The target is a putative ribosomally synthesized peptide with a nif11-like leader, from Prolixibacteraceae.

Target sequence: MAINDAMKFIRESQKDYELRKQVNQCTPDDLFEKLKALGYEFDQSEFEESINMMHVKCQFEEQANQLMQTDMWFKMLLS

Starting nanobody (VHH), numbered sequentially along the chain: QVQLVETGGGLVQAGGSLRLSCATSGFTLRLYISGWYRQAPGKERELVASIVAKSYTNYADSVKGRFTISRDNAKNTISLEMNSLKPDDTAVYYCNIRRPFDPGENNWGQGTQVTVSS

All structures and effects on binding described here are computed estimates, and none has been tested by experiment.

The first candidate carries F101M in CDR3, and it is predicted to bind the target better than the starting design. The binder's Phe101 lies against target Arg20, Gln69, Thr70 and Trp73, and its backbone forms a hydrogen bond with Gln69. Methionine preserves all of this, so the contacts alone do not explain the gain. A flexible, unbranched side chain may simply fit among these residues more comfortably than a rigid ring. This candidate becomes the parent, the design on which further mutations are made.

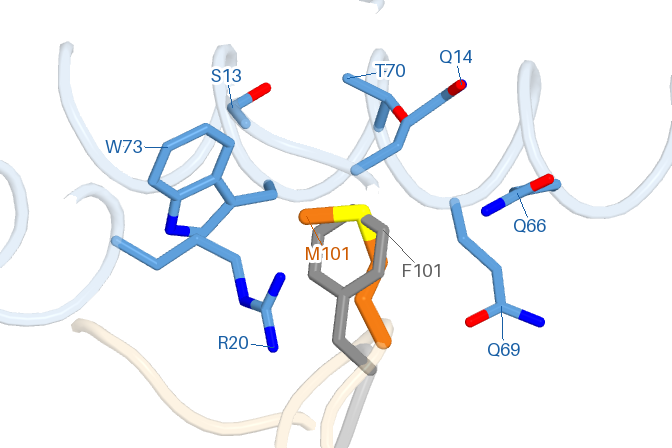
F101M beside target Arg20, Gln69, Thr70 and Trp73, with the old side chain in gray, the new one in orange and the target's residues in blue. Here and below, any dashes link polar atoms that lie close in one sampled model; only those that persist from model to model count as bonds in the text.

With L31Q in place, the binder is expected to fall far short of the parent. Leu31, in CDR1, rests against target Asn24, Met76 and Leu77, a largely nonpolar patch. Glutamine has a similar bulk but ends in an amide, which is costly to bury without hydrogen-bonding partners. That is a plausible cause, although the variant yields no reliable model of the complex in which to check it. Leucine stays.

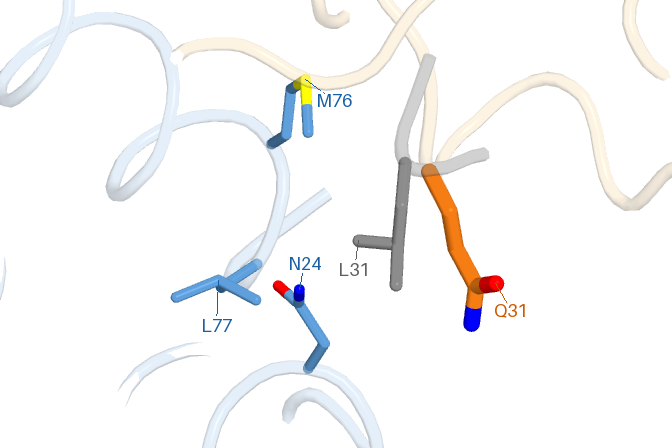
L31Q with target Asn24, Met76 and Leu77.

For the binder in complex with the target, D102E is predicted to be an affinity-neutral change. Asp102 of CDR3 forms a salt bridge with target Arg20. Glutamate, longer by one methylene, keeps the bridge and also reaches target Tyr17. The charge pairing seems to tolerate either length, and the added contact brings no evident benefit, so the parent keeps aspartate.

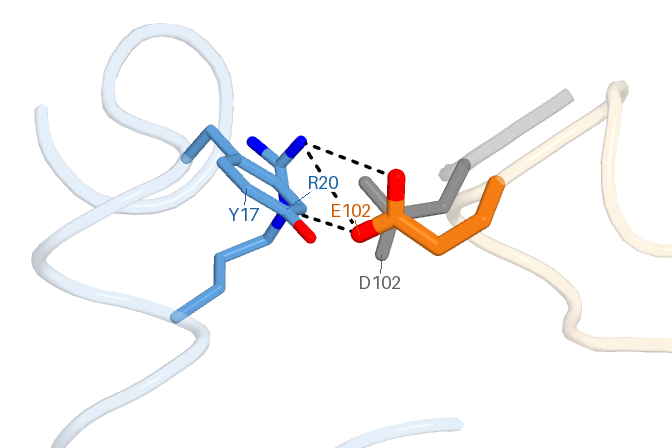
D102E with target Tyr17 and Arg20.

The prediction for R30E is a setback. In the parent, Arg30 of CDR1 hydrogen-bonds to the backbone of target Cys26, Met76 and Leu77, linking a loop to the end of a helix. Arginine's guanidinium group is well suited to donating hydrogen bonds to exposed carbonyl oxygens, whereas glutamate is shorter, negatively charged and unable to donate them. The variant cannot be placed on the target with confidence, so the loss of these bonds is an inference. Arg30 is retained.

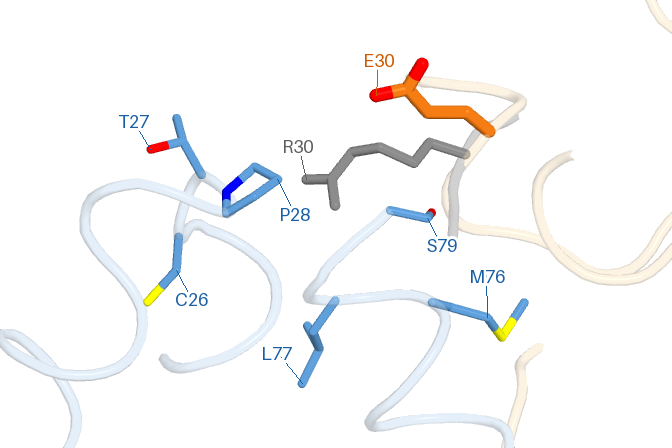
R30E, laid onto the parent's pose, with target Cys26, Met76, Leu77 and Ser79.

Applied to the parent, R99Q is computed to be binding-neutral. Arg99 of CDR3 only grazes target Asn24, and glutamine makes similarly faint contact with Asn24 and Trp73. This arginine appears to stand at the edge of the interface, where its charge contributes little. The mutation is not adopted here.

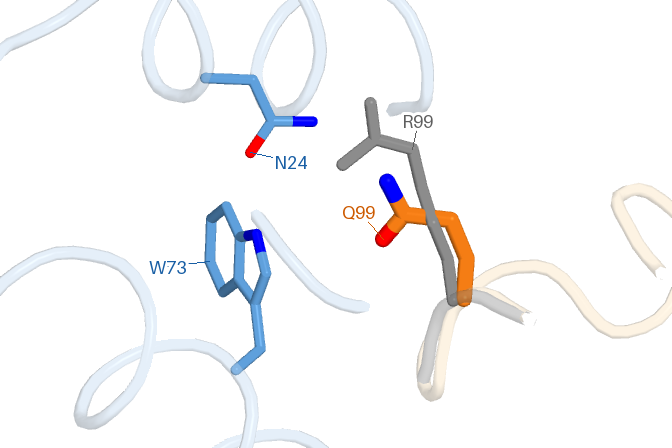
R99Q with target Asn24 and Trp73.

In terms of predicted binding, L31M+V52Q+M101D makes the binder far inferior to the parent, and no dependable complex emerges. The mutations span all three CDRs. Methionine replaces the branched leucine next to target Asn24, Met76 and Leu77, while glutamine brings a polar group to where Val52 meets target Met72 and Met76. Aspartate puts a short, charged side chain where Met101 lies against target Trp73 and its neighbors. Stripping nonpolar surface from the interface is a likely problem, but the blame cannot be assigned to any one mutation. All three are discarded.

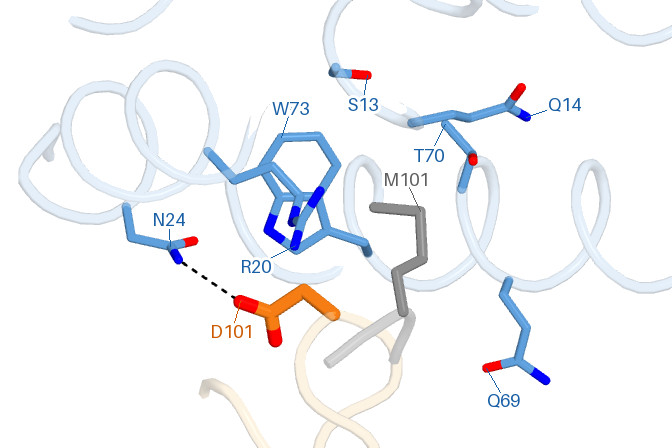
The M101D mutation of this candidate, with target Arg20, Gln69, Thr70 and Trp73.

The R99T variant is modeled as binding the target about as well as the parent does. Threonine gives up arginine's marginal contact with target Asn24 and makes no lasting contact of its own. That it can withdraw at no apparent cost supports the view that position 99 supplies little of the binding. The parent is unchanged.

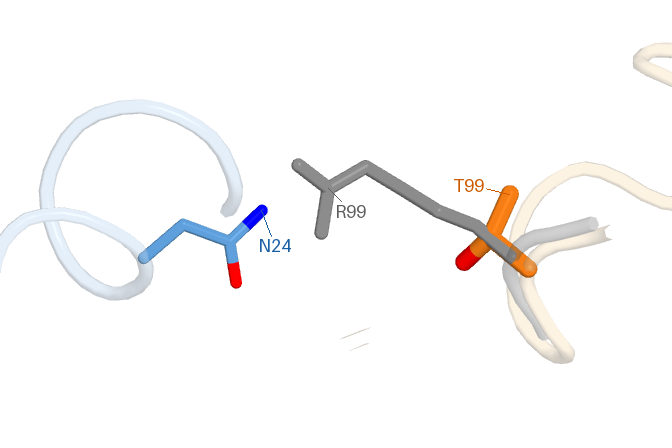
R99T with target Asn24.

With R99Y in place, the binder appears in the predictions to underperform the parent. The faint contact of Arg99 with target Asn24 can hardly be what is missed, since threonine does without it. More likely, a broad, rigid ring crowds the space near target Asn24 and Trp73 or disturbs the shape of CDR3, though the modeled complex is too uncertain to say. A position that contributes little can still limit what fits, and tyrosine is set aside.

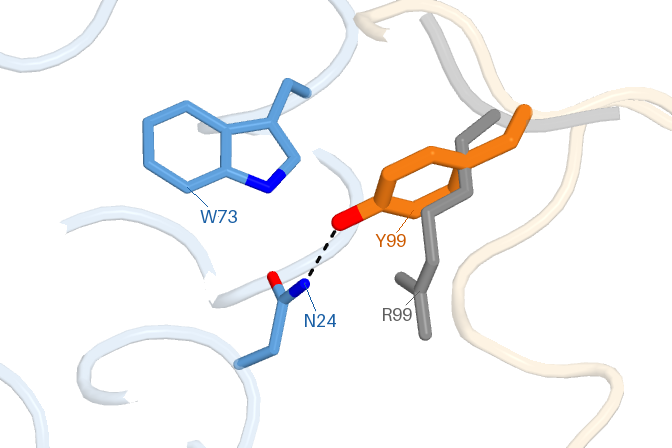
R99Y with target Asn24 and Trp73.

The CDR2 mutation V52Y is predicted to be strongly affinity-enhancing. Val52 contacts target Met72 and Met76. Tyrosine keeps both and extends to target Lys75, and the binder's neighboring Ala53 now meets Lys75 as well. Aromatic rings pair well with methionine side chains and with the aliphatic stem of lysine, so the larger residue probably covers a stretch of helix that valine leaves partly exposed. This candidate, carrying F101M+V52Y, becomes the parent.

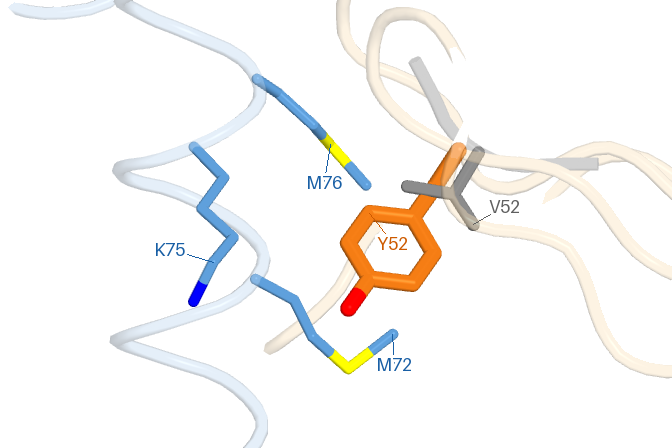
V52Y with target Met72, Lys75 and Met76.

For R30S+Y32L+I33Y, the computed result is a major setback. All three mutations fall in CDR1. Serine is probably too short to reproduce the hydrogen bonds from Arg30 to the target backbone. Leucine replaces Tyr32, which only brushes target Met76, and tyrosine adds bulk where Ile33 already meets target Met72 and Met76. With no trustworthy structure for the variant, these effects cannot be separated, and none of the mutations is kept.

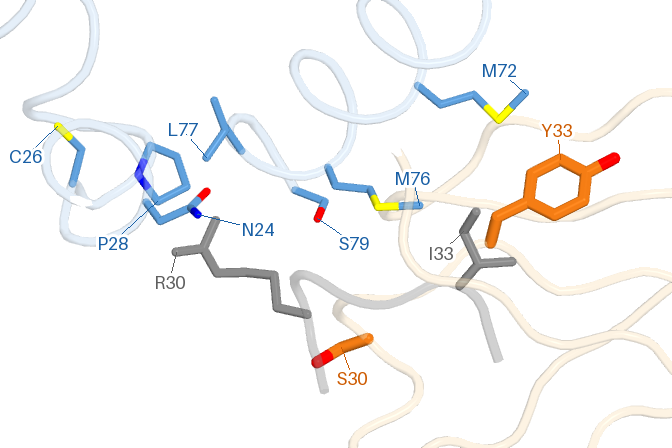
The R30S and I33Y mutations of this candidate, with target Cys26, Met72, Met76 and Leu77.

Applied to the parent, R30H is expected to disfavor binding strongly. The hydrogen bonds to the backbone of target Cys26, Met76 and Leu77 disappear, and histidine only skims Met76 and Ser79. The effect spreads to the binder's Leu31, which loses its contacts with target Asn24 and Met76, and a new contact between binder Ala53 and target Met76 does not compensate. Histidine can donate hydrogen bonds but lacks arginine's reach and its usual positive charge. Arg30, which stays, thus seems both to grip the target and to hold its neighbor in position.

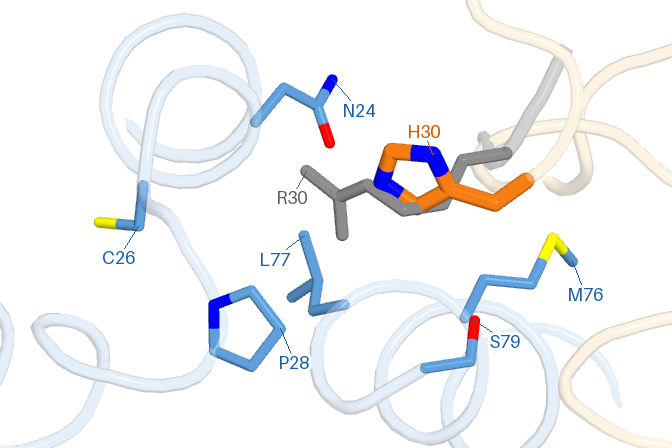
R30H with target Asn24, Cys26, Met76, Leu77 and Ser79.

R99Q, now made in the parent that contains Tyr52, presumably leaves binding on par with that parent, going by the prediction. A faint contact with target Trp73 replaces the one with Asn24. Elsewhere, binder Arg30 gains a contact with target Ser79, and the backbone of binder Met101 loses its hydrogen bond to target Gln69. These shifts either cancel or matter little, and again the mutation is not adopted.

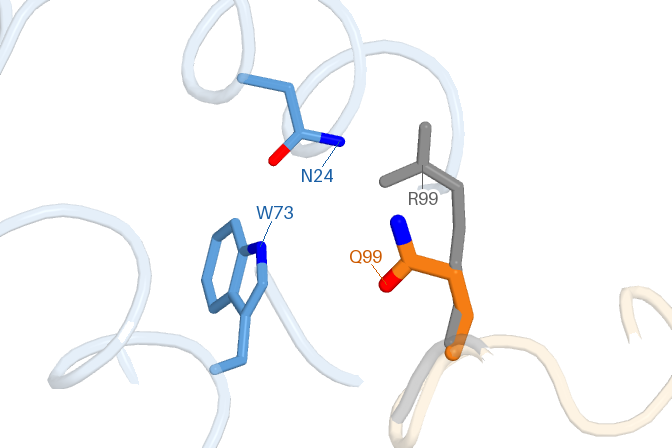
R99Q in the Tyr52 background, with target Asn24 and Trp73.

The A53S variant is predicted to bind the target less well than the parent. Ala53 of CDR2 sets its methyl group against target Lys75, whereas serine holds no stable contact, and the adjacent Tyr52 loses Lys75 too. The added hydroxyl may prefer water to the lysine's hydrocarbon stem, loosening this part of the loop. Even a single extra oxygen can evidently unsettle a neighbor's contact, and alanine remains.

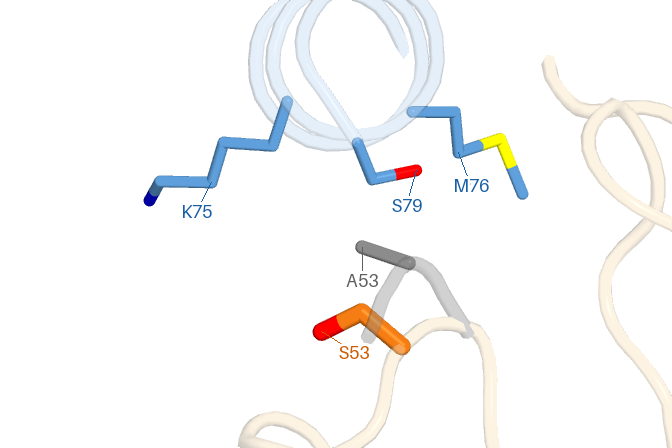
A53S with target Lys75, Met76 and Ser79.

With D102W in place, the binder is expected to trail the parent. Tryptophan spreads across target Tyr17, Arg20 and Trp73, and binder Arg30 picks up target Ser79, but the salt bridge to Arg20 is gone. Since glutamate keeps the bridge and is tolerated, the negative charge seems to be worth more here than a larger contact surface. Asp102 is kept.

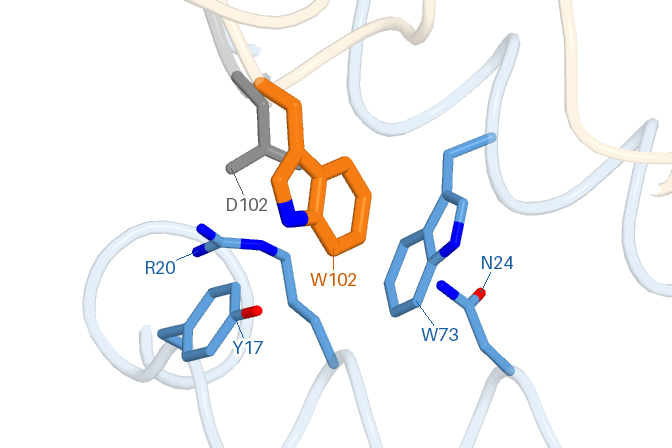
D102W with target Tyr17, Arg20 and Trp73.

In the modeled complex, L31F is a sharply affinity-reducing change. Leu31 contacts target Asn24 and Met76 in the present parent, and phenylalanine keeps only Asn24. Binder Arg30 gains a hydrogen bond to the backbone of target Ser79, which does not rescue the candidate. The contact changes are modest for so large a loss. Taken with L31Q, the result suggests that the site needs leucine's compact shape as well as its nonpolar character, and leucine is retained.

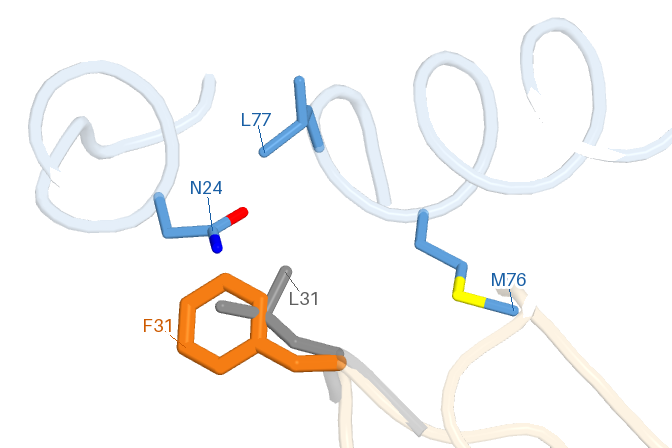
L31F with target Asn24, Met76 and Leu77.

The predicted verdict on I33V+Y56I+R99Q is an improvement. In CDR1, the smaller Val33 keeps target Met76 and lets go of Met72. In CDR2, Ile56 takes over the contact of Tyr56 with target Lys75, and in CDR3, Gln99 lightly touches target Trp73 and Met76 in place of Asn24. Binder Leu31 also loses target Met76, binder Pro100 loses target Trp73, and the backbone hydrogen bond from position 101 to target Gln69 lapses. These contacts do not account for the gain. R99Q alone is neutral, which points toward the other mutations or the combination, perhaps through an easier fit around Tyr52, but neither I33V nor Y56I is tested singly. All three pass into the new parent.

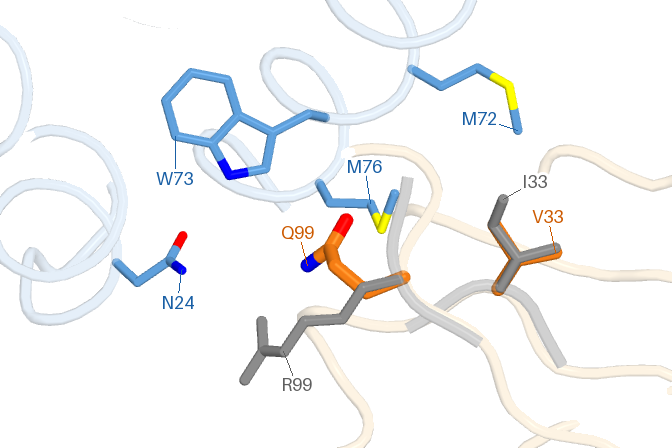
The I33V and R99Q mutations of this candidate, with target Asn24, Met72, Trp73 and Met76.

Applied to this parent, R30I+Y32D+V33I is computed to disfavor binding heavily, and the variant finds no convincing position on the target. An isoleucine side chain at 30 cannot make arginine's hydrogen bonds to the backbone of target Cys26, Met76 and Leu77. Aspartate at 32 introduces a charge near target Met76, while V33I restores a residue that earlier parents accommodate. The loss of Arg30 is a reasonable suspect given the single substitutions there, though Y32D may contribute. The parent stands.

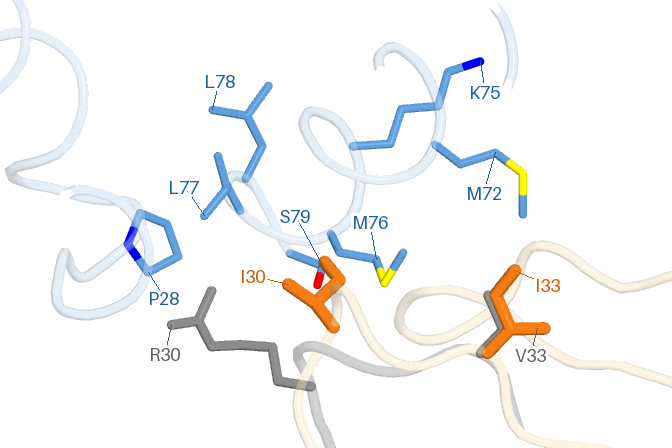
The R30I and V33I mutations of this candidate, laid onto the parent's pose, with target Met72, Met76, Leu77 and Ser79.

The best design overall carries I33V+V52Y+Y56I+R99Q+F101M. Its interface is modeled with confidence, and it is predicted to bind far better than the starting nanobody.

Final sequence: QVQLVETGGGLVQAGGSLRLSCATSGFTLRLYVSGWYRQAPGKERELVASIYAKSITNYADSVKGRFTISRDNAKNTISLEMNSLKPDDTAVYYCNIRQPMDPGENNWGQGTQVTVSS

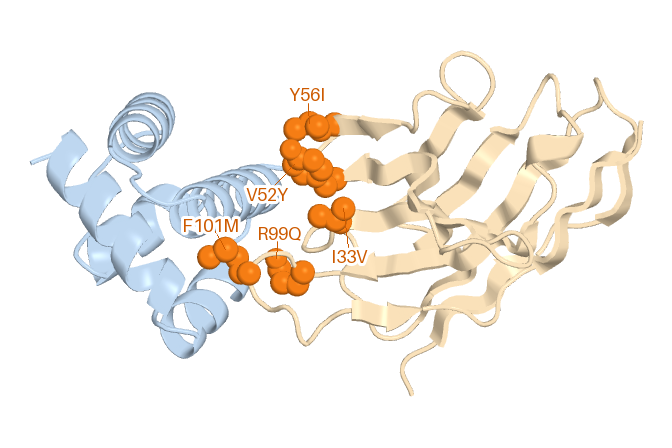
The whole final complex, with the target in pale blue, the binder in pale orange and the side chains that differ from the start as orange spheres.

Against this target, the predictions favor a binder that covers the helical face from Gln69 to Leu77 with well-fitted, mostly nonpolar side chains and secures it with polar anchors. In CDR1, they call for arginine at 30, to hydrogen-bond with the backbone of target Cys26, Met76 and Leu77, and for leucine at 31, beside target Asn24. In CDR2, tyrosine at 52, lying across target Met72, Lys75 and Met76, gives the largest predicted gain, and alanine at 53 supports it at Lys75. Valine at 33 and isoleucine at 56 are favored only as part of a combination with Gln99. In CDR3, Pro100 sits against target Gln69 and Met76, methionine is preferred to phenylalanine at 101 among target Gln14, Arg20, Gln69, Thr70 and Trp73, and either acidic residue at 102 can pair with target Arg20. Position 99 accepts arginine, glutamine or threonine.

The predictions argue against replacing Arg30, placing glutamine or phenylalanine at 31, adding a hydroxyl at 53, putting tyrosine at 99, or trading the salt bridge at 102 for aromatic bulk. Additional contacts appear to help only when the side chain suits the shape and chemistry of its site.